# Tuning an antibody against a MarR-family regulator

The target is a DNA-binding transcriptional regulator of the MarR family from Paenibacillus. The site spans helices, strands and loops, where exposed prolines and other nonpolar side chains lie among glutamates and glutamines.

Target sequence: MTHSAEKEILLNEMLVQVGLIQKKFQSEGEDEEKRWMMAQTKDPKAIQFLKETSTIMLHVIDAIGEMQPVNGIAISKHFGIPRGSISKLTRRLVEQEVINSENLPGNKKEVWFSLTPLGQSIYDLHKNLHAQIGQNVRKFLGRYSIEQMKFLLQCMKDTSQTSWVADETKERKEAPQETSAMSDMLALLQQLDDRKLKKAKELIQVAFFD

The binder is an antibody Fv, with a heavy chain (HC) and a light chain (LC).

Starting sequences: VH: QVQLQESGPGLVAPSQSLSITCTVSGFSLTSSVINWVRQPPGKGLEWLGMILAYDDTSYNSALKSRLSISKDNSKSQVFLKMNSLHTDDTARYYCARTRYNGFGYWGQGTTVTVSS VL: DIVLTQSPASLSASVGETVTITCRASGNLYGNLAWYQQKQGKSPQLLVYYAKTLADGVPSRFSGSGSGTQYSLKINSLQPDDFGSYYCQHPSLLTTFGGGTKLEIK

Backbone model:
């Protein structure tokens, strides 16, 4: 089996695994996270809220729990989201009795939010979930040697810098992360199809070999 | 390691102004609510006011005309100013961070005596 | 403004006893009540928030209860370290404290 054929087999297997990872985080991960939180409470109102909540709602609850008492302007600035969107979300959270609203005397136009006891319990469940995930991720990654961790870290950095939709490799500036001329050359060559690779080989042979 | 520490003048004459600084560490003021509370000798706790994450303030209704709370996020400092001091303003002054919709973290407090 | 009335103002008890401190509000707090312990010469410490939830590190012999305008802090099996002052609080845009309850050794 040639190096090219083995590399192609590995690439296909890696693409399958990338797809499985994405599916796990988008659908299975969200369901698993909600199930875990619901299992940590006996309060029927909290369970009902968690069944129907969204990631953005949980983030708004997090922001209110961190900054309470807090108004819509501050929540909007925290997320970089228009105030109208925050107003819709906070209105729904008030209706669900997850947050309270109040006004200062003499200023009934400015509404301030804080968590209800229910809201606080949801905030705590969500924070405990992230603590549990963090602990498990650290335990899992601790299975690797330092050298393996360095390799995985580089793979993660490269992955986070890559657009899976756009052809980013044509416009990406190479960061000097594993800086050798050979590594830089390999990155360029990996962007070429077979026809262009053959042309590149010919050019290199003409330029540097007789 | 959330920490708050108050510093103030110790002794101040009546009719003058009080300035107390709360220096914080282990958290960001830009997303935090800081309260001021005082306690006269042998008496209970009295909430003075708070400064919210985006610099809005709320004050004890009875003391509102004499109080000003501000902060400097870059220095991690919160400031309490109280004007027109009386001997009744003698107290231990605390700053406290809101957590769990209560005051989860407190400074050690600083004693201010208002006396001629 | 909400007014909080604590009772009793002072209480003497022996180690091992169970005591209850009450906090009455001038209006409905909707469960939004905190309790603080202050030992002699120290800063207050949060014990209970949202009427019933123990803060981190607080022993289970402490419990909060109540709703509406009536709230209580119960301390089972008093320890020597539990003596001091206790305050209820309604955290809001215009926060208020109760007058305090001094718990002394009998």
């Amino acid at each position: 089996m040639t190096h090219s054929a083995e590399k192609e087999i590995l690439l296909n297997e890696m693409l399958v695994q990338v797809g499985l990872i994405q599916k796990k985080f988008q659908s299975e991960g969200e369901d698993e996270e909600k199930r875990w939180m619901m299992a940590q409470t006996k309060d029927p109102k909290a369970i009902q809220f968690l069944k129907e909540t969204s990631t953005i709602m949980l983030h708004v609850i997090d922001a209110i729990g961190e900054m309470q008492p807090v108004n819509g302007i501050a929540i909007s600035k925290h997320f970089g989201i228009p105030r109208g969107s925050i107003s819709k979300l906070t209105r729904r959270l008030v209706e669900q009795e997850v947050i309270n609203s109040e006004n200062l005397p003499g200023n009934k136009k400015e509404v301030w939010f804080s968590l209800t006891p229910l809201g606080q319990s949801i905030y705590d469940l969500h924070k405990n979930l992230h603590a549990q995930i963090g602990q498990n991720v650290r335990k899992f990654l601790g299975r690797y040697s330092i050298e393996q961790m360095k390799f995985l870290l580089q793979c993660m950095k490269d992955t986070s810098q890559t657009s899976w939709v756009a052809d980013e490799t044509k416009e990406r500036k190479e960061a000097p992360q594993e800086t050798s001329a050979m590594s830089d050359m390999l990155a360029l060559l990996q962007q070429l199809d077979d026809r262009k690779l053959k042309k590149a080989k010919e050019l290199i042979q003409v330029a540097f070999f007789d | 390691q959330v920490q708050l520490q108050e510093s103030g003048p110790g002794l101040v004459a009546p009719s003058q102004s009080l300035s107390i600084t709360c220096t914080v560490s282990g958290f960001s003021l830009t997303s935090s609510v800081i309260n001021w509370v005082r306690q006269p000798p042998g008496k209970g706790l009295e909430w003075l006011g708070m400064i919210l994450a985006y610099d809005d303030t709320s004050y004890n209704s009875a003391l509102k005309s004499r109080l000003s709370i501000s902060k400097d996020n870059s220095k991690s400092q919160v400031f309490l100013k109280m004007n027109s001091l009386h001997t009744d303003d003698t107290a231990r002054y605390y700053c406290a961070r809101t957590r769990y919709n209560g005051f989860g973290y407190w400074g050690q407090g600083t004693t201010v005596t208002v006396s001629s | 403004d909400i007014v909080l009335t604590q009772s009793p103002a002072s209480l003497s008890a022996s180690v091992g006893e169970t005591v209850t401190i009450t906090c009455r509000a001038s209006g409905n707090l909707y469960g939004n009540l905190a309790w603080y312990q202050q030992k002699q010469g120290k800063s207050p410490q949060l014990l209970v928030y949202y009427a019933k939830t123990l803060a981190d590190g607080v022993p289970s012999r402490f419990s909060g209860s109540g709703s509406g305008t009536q709230y209580s802090l119960k301390i089972n099996s008093l320890q020597p370290d539990d003596f001091g002052s206790y305050y209820c609080q309604h955290p809001s845009l215009l926060t208020t404290f109760g007058g305090g309850t001094k718990l002394e050794i009998k």

Numbering runs sequentially along each chain, and binder residues always carry HC or LC. Each variant is built on and compared with the incumbent, the best design so far. Every structure and binding effect here is computed, not measured.

## Variant 1

Should HC Tyr100 to Gly and LC Leu94 to Asp go into affinity maturation?

Prediction: No; together they seem to undermine binding severely.

HC Tyr100, in CDR-H3, only grazes the target's Gln68 and Gln120, while LC Leu94, in CDR-L3, rests on its Pro105. The variant cannot be placed reliably on the target. Glycine may loosen the loop, or aspartate may suit this surface poorly.

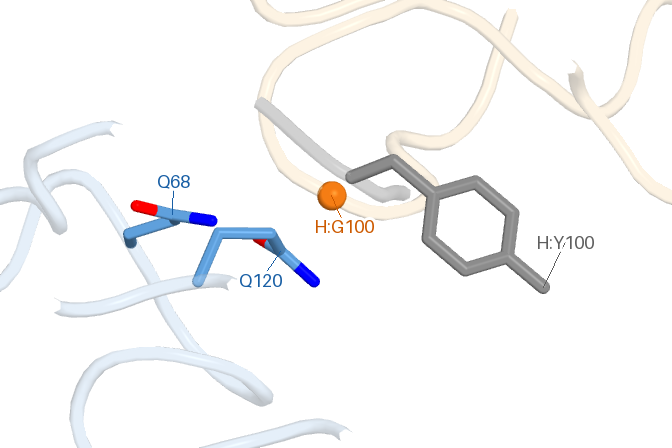
HC Tyr100 to Gly, with the old side chain in gray, the new residue in orange, and target Gln68 and Gln120 in blue. Dashes in these pictures mark polar contacts in a single prediction; the text goes by what most predictions agree on, which may be fewer bonds.

## Variant 2

How do HC Ser31 to Gly and LC Leu93 to Pro affect affinity?

Prediction: Affinity decreases.

In CDR-H1, glycine gives up most of serine's contact with target Met67. In CDR-L3, proline loses leucine's packing against target Pro69 and Trp112, and its backbone hydrogen bond to Glu102. Proline has no backbone NH to donate, though either mutation could be responsible.

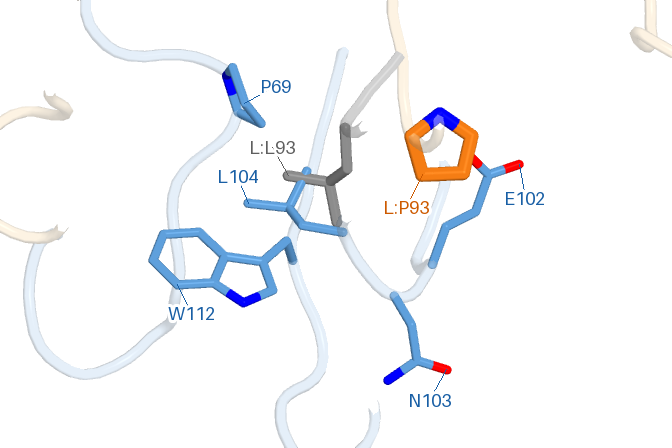
LC Leu93 to Pro, with target Pro69, Glu102, Asn103, Leu104 and Trp112.

## Variant 3

Does HC Ser31 to Arg cost us any binding?

Prediction: No, it gains binding.

Arginine keeps serine's contact with target Met67, reaches His78 and forms a salt bridge with Glu66. A long, positive side chain appears to suit this partly nonpolar, partly acidic patch. LC Leu94 also picks up target Leu104. This variant becomes the incumbent.

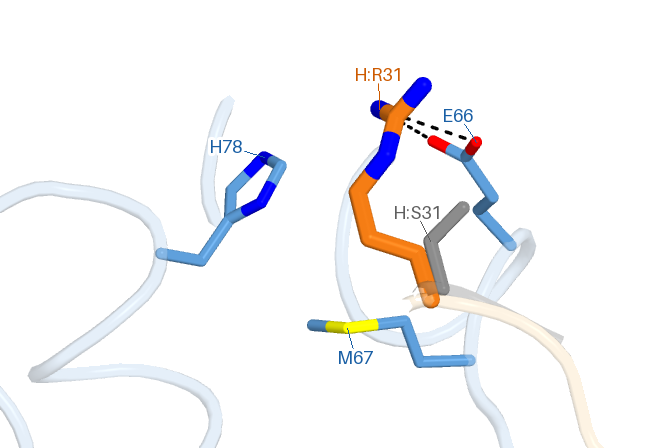
HC Ser31 to Arg, with target Glu66, Met67 and His78.

## Variant 4

Is LC Tyr30 to Phe worth including?

Prediction: Optional; binding seems unaffected.

With or without its hydroxyl, this CDR-L1 ring merely brushes target Pro117, so little appears to be at stake. The incumbent keeps tyrosine.

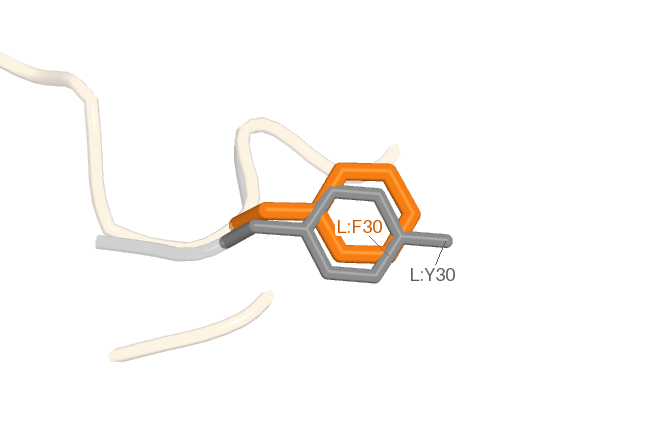
LC Tyr30 to Phe, with no target residue near enough to draw.

## Variant 5

What does HC Tyr100 to Lys do to affinity?

Prediction: It has no discernible effect.

Lysine settles against target Gln120, which tyrosine only skims. The aromatic ring seems dispensable, but the closer contact brings no clear benefit, and tyrosine stays.

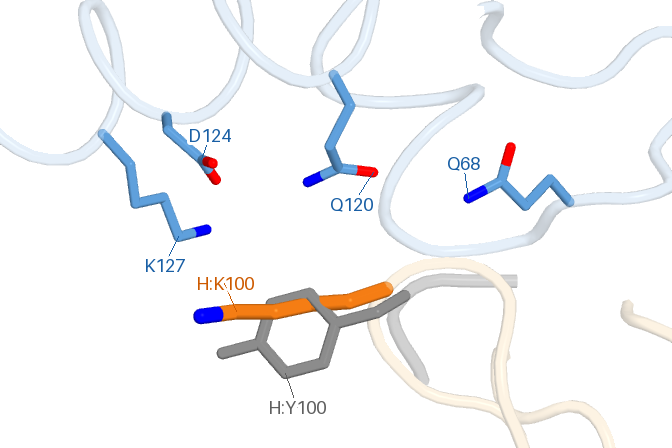
HC Tyr100 to Lys, with target Gln68, Gln120, Asp124 and Lys127.

## Variant 6

Is there a binding cost to HC Val33 to Trp?

Prediction: Yes, a large one.

This CDR-H1 valine sits directly against target Pro69. With tryptophan, no dependable binding arrangement emerges, plausibly because the double ring is too big for the space.

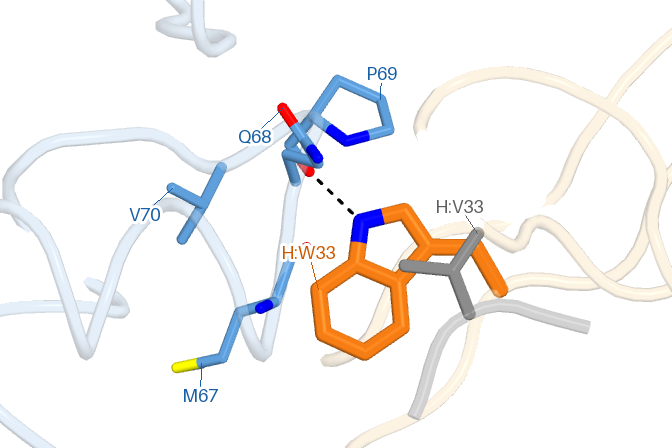
HC Val33 to Trp, with target Met67, Gln68, Pro69 and Val70.

## Variant 7

Should HC Thr57 to Ser and LC Tyr50 to Trp go forward?

Prediction: No; they seem to weaken binding.

In CDR-H2, serine loses threonine's faint contact with target Leu104. In CDR-L2, tryptophan keeps tyrosine's hydrogen bond to the target's Leu115 backbone and most of its packing, but trades Gln120 for Asn100. HC Tyr100 takes up target Gln120, and LC Leu93 loses target Asn103. This reshuffling points to no single cause.

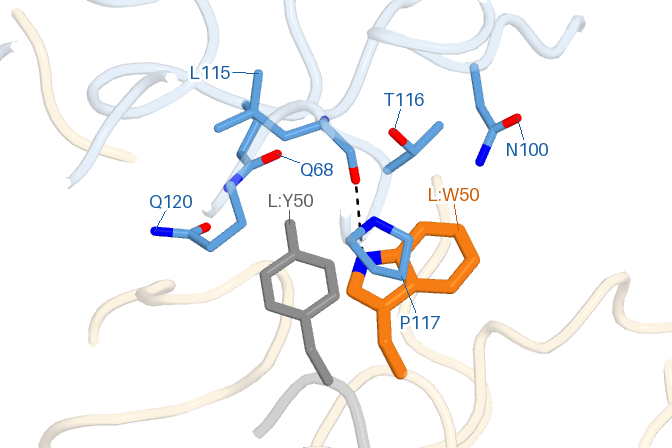
LC Tyr50 to Trp, with target residues including Asn100, Leu115, Pro117 and Gln120.

## Variant 8

How does affinity respond to HC Thr98 to His?

Prediction: It decreases.

Threonine lightly touches target Gln68, whereas histidine leans on Pro69. Its neighbors change partners: HC Arg97 gains a salt bridge to target Glu66, and HC Asn101 leaves target Gln68 to hydrogen-bond with Ser114. HC Asp56 loses target Trp112. The larger ring may shift CDR-H3 at a price the new bonds cannot repay.

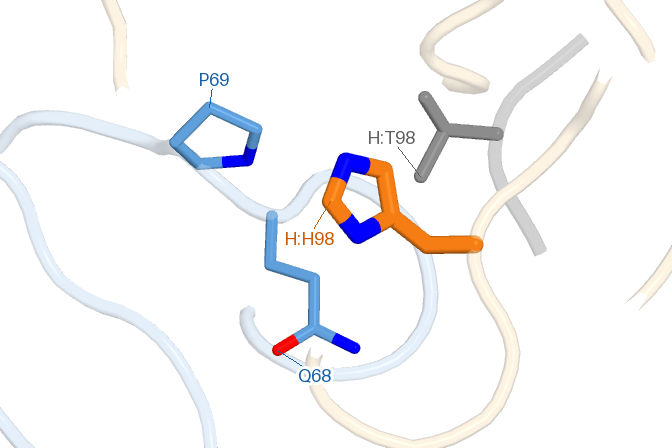
HC Thr98 to His, with target Gln68 and Pro69.

## Variant 9

Do HC Leu52 to Ile and HC Ala53 to Gln cost us anything?

Prediction: Yes, binding weakens.

Both sit in CDR-H2. Isoleucine retains target Pro69 and Trp112, while glutamine stays against Met67 and adds a hydrogen bond to its backbone. Apart from LC Leu94 slipping off target Leu104, the contacts offer little explanation.

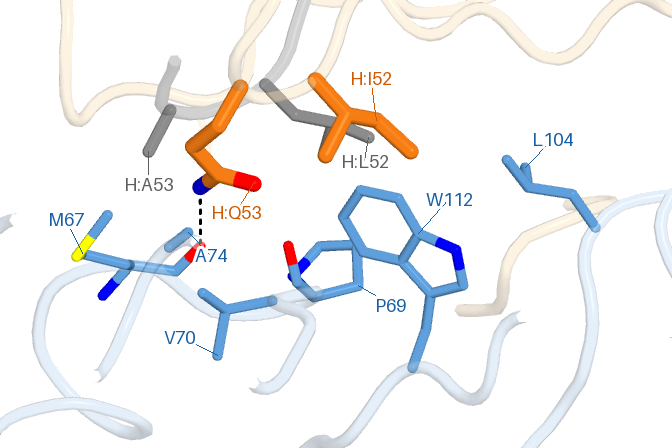
HC Leu52 to Ile and HC Ala53 to Gln, with target residues including Met67, Pro69 and Trp112.

## Variant 10

Should we adopt HC Arg31 to Lys and HC Tyr54 to Val?

Prediction: No; the pair seems to undermine binding.

Lysine still meets target Met67 and His78 but lacks the Glu66 salt bridge, despite its positive charge. Valine, in CDR-H2, keeps target Ala74 and swaps Lys77 for Trp112. HC Met50 and HC Ala53 lose their packing on target Pro69 and Met67, respectively. These losses may outweigh new LC contacts with target Gln68 and Gln120.

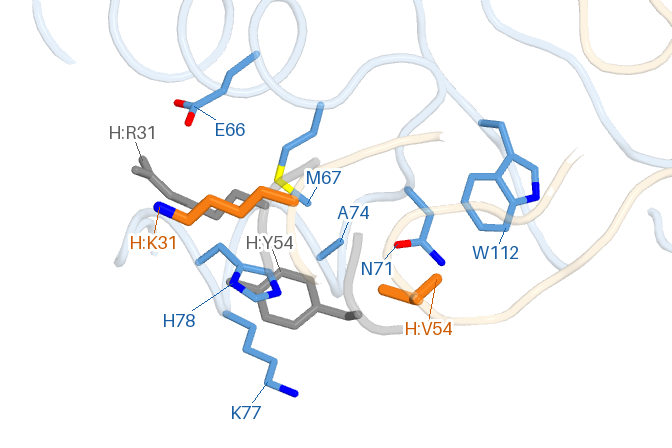
HC Arg31 to Lys and HC Tyr54 to Val, with target residues including Glu66, Ala74, Lys77 and His78.

## Variant 11

What is the effect of LC Ser92 to His and LC Leu94 to Met?

Prediction: Affinity falls.

Histidine turns a marginal contact with target Glu102 into a hydrogen bond, while methionine keeps Pro105 but lets go of Leu104. A new hydrogen bond replaces bonds to water, so it may bring little net gain. Neither mutation can be singled out.

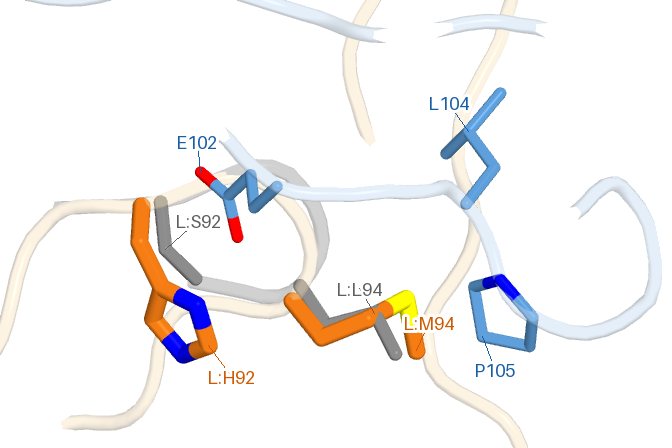
LC Ser92 to His and LC Leu94 to Met, with target Glu102, Leu104 and Pro105.

## Variant 12

Do HC Leu52 to Met and LC Leu94 to Arg sacrifice any binding?

Prediction: No, binding improves.

Like leucine, methionine lies against target Pro69 and Trp112, while arginine keeps Pro105 and drops Leu104. The contacts alone do not explain the gain. Flexible methionine may fit better, or arginine may complement the site's glutamates. Both mutations pass into the new incumbent.

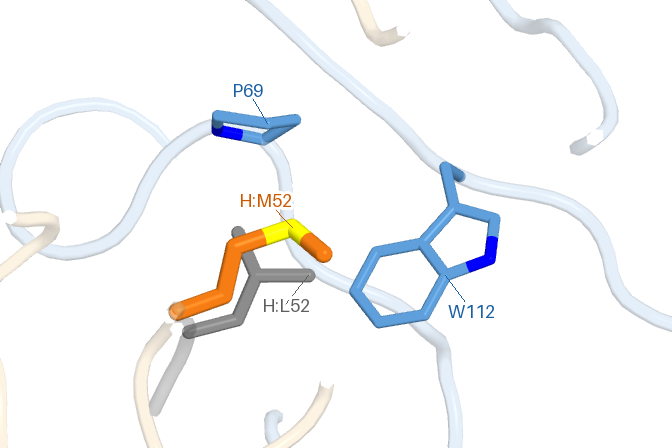
HC Leu52 to Met, with target Pro69 and Trp112.

## Variant 13

Do HC Met52 to Tyr and LC Leu93 to Met belong in the design?

Prediction: No; they seem to weaken binding greatly.

Tyrosine adds target Leu104 to the existing Pro69 and Trp112 contacts. LC Met93 keeps leucine's packing partners but loses the backbone hydrogen bond to target Glu102. Both new side chains press on the same patch, so crowding may compound that loss.

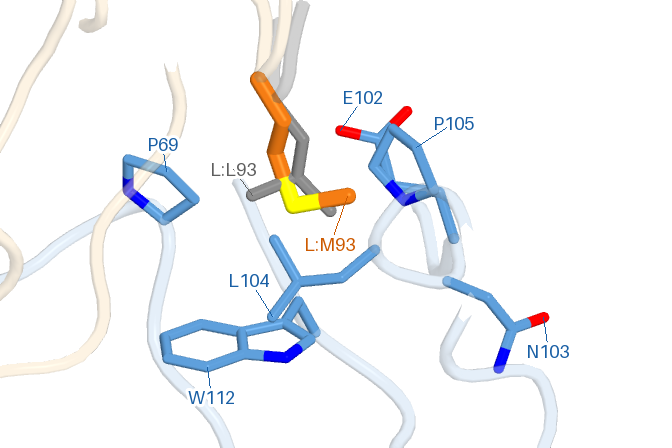
LC Leu93 to Met, with target residues including Pro69, Glu102, Leu104 and Trp112.

## Variant 14

How do HC Val33 to Thr and LC Tyr50 to Ser change affinity?

Prediction: Affinity increases.

Threonine, close to valine in shape, stays on target Pro69 and adds hydrogen bonds to the backbone of Met67 and Gln68. Serine retains only target Pro117, but other residues take over partners of the tyrosine: HC Asn101 bonds to the target's Leu115 backbone, and LC Tyr49 meets its Gln120. HC Arg99 gains a hydrogen bond to target Tyr123, while HC Arg31 leaves target Met67.

Removing the ring may let CDR-H3 settle closer, though the credit cannot be divided. Both mutations are kept.

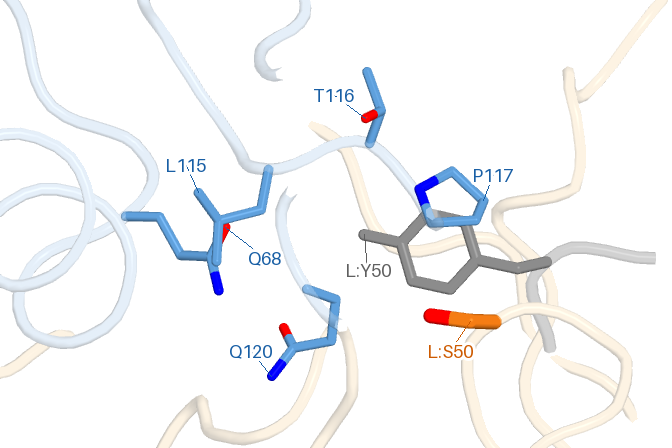
LC Tyr50 to Ser, with target Gln68, Leu115, Thr116, Pro117 and Gln120.

## The resulting design

Variant 14 is the best overall, with predicted binding far better than at the start. It carries HC Ser31 to Arg, HC Val33 to Thr, HC Leu52 to Met, LC Tyr50 to Ser and LC Leu94 to Arg, and its interface is modelled with confidence.

Final sequences: VH: QVQLQESGPGLVAPSQSLSITCTVSGFSLTRSTINWVRQPPGKGLEWLGMIMAYDDTSYNSALKSRLSISKDNSKSQVFLKMNSLHTDDTARYYCARTRYNGFGYWGQGTTVTVSS VL: DIVLTQSPASLSASVGETVTITCRASGNLYGNLAWYQQKQGKSPQLLVYSAKTLADGVPSRFSGSGSGTQYSLKINSLQPDDFGSYYCQHPSLRTTFGGGTKLEIK

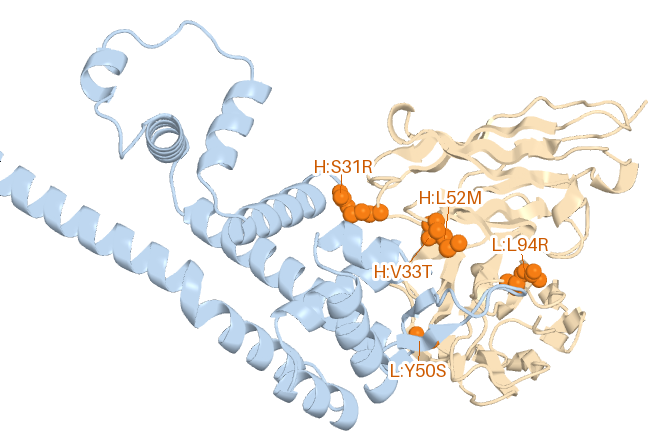
The final complex, with the target in pale blue, the binder in pale orange and the mutated side chains as orange spheres.

## What this target wants

The predictions favor medium-sized nonpolar side chains around target Pro69 and Trp112, supplied by HC Met50, HC Met52 and LC Leu93, whose backbone also bonds to target Glu102. HC Tyr54 covers target Ala74 and Lys77, while HC Arg99, HC Asn101 and LC Tyr49 hydrogen-bond to the target between Leu115 and Asp124.

Arginine at HC 31 is the only substitution predicted to help on its own, although the final model shows it against target His78 without the earlier salt bridge. Small polar residues at HC 33 and LC 50 are favored as a pair, as are HC Met52 and LC Arg94.

The predictions argue against bulky rings at HC 33 and HC 98 and, from paired mutations only, against replacing LC Leu93 or combining HC Gly100 with LC Asp94. They favor preserving the fit around target Pro69 over simply adding contacts.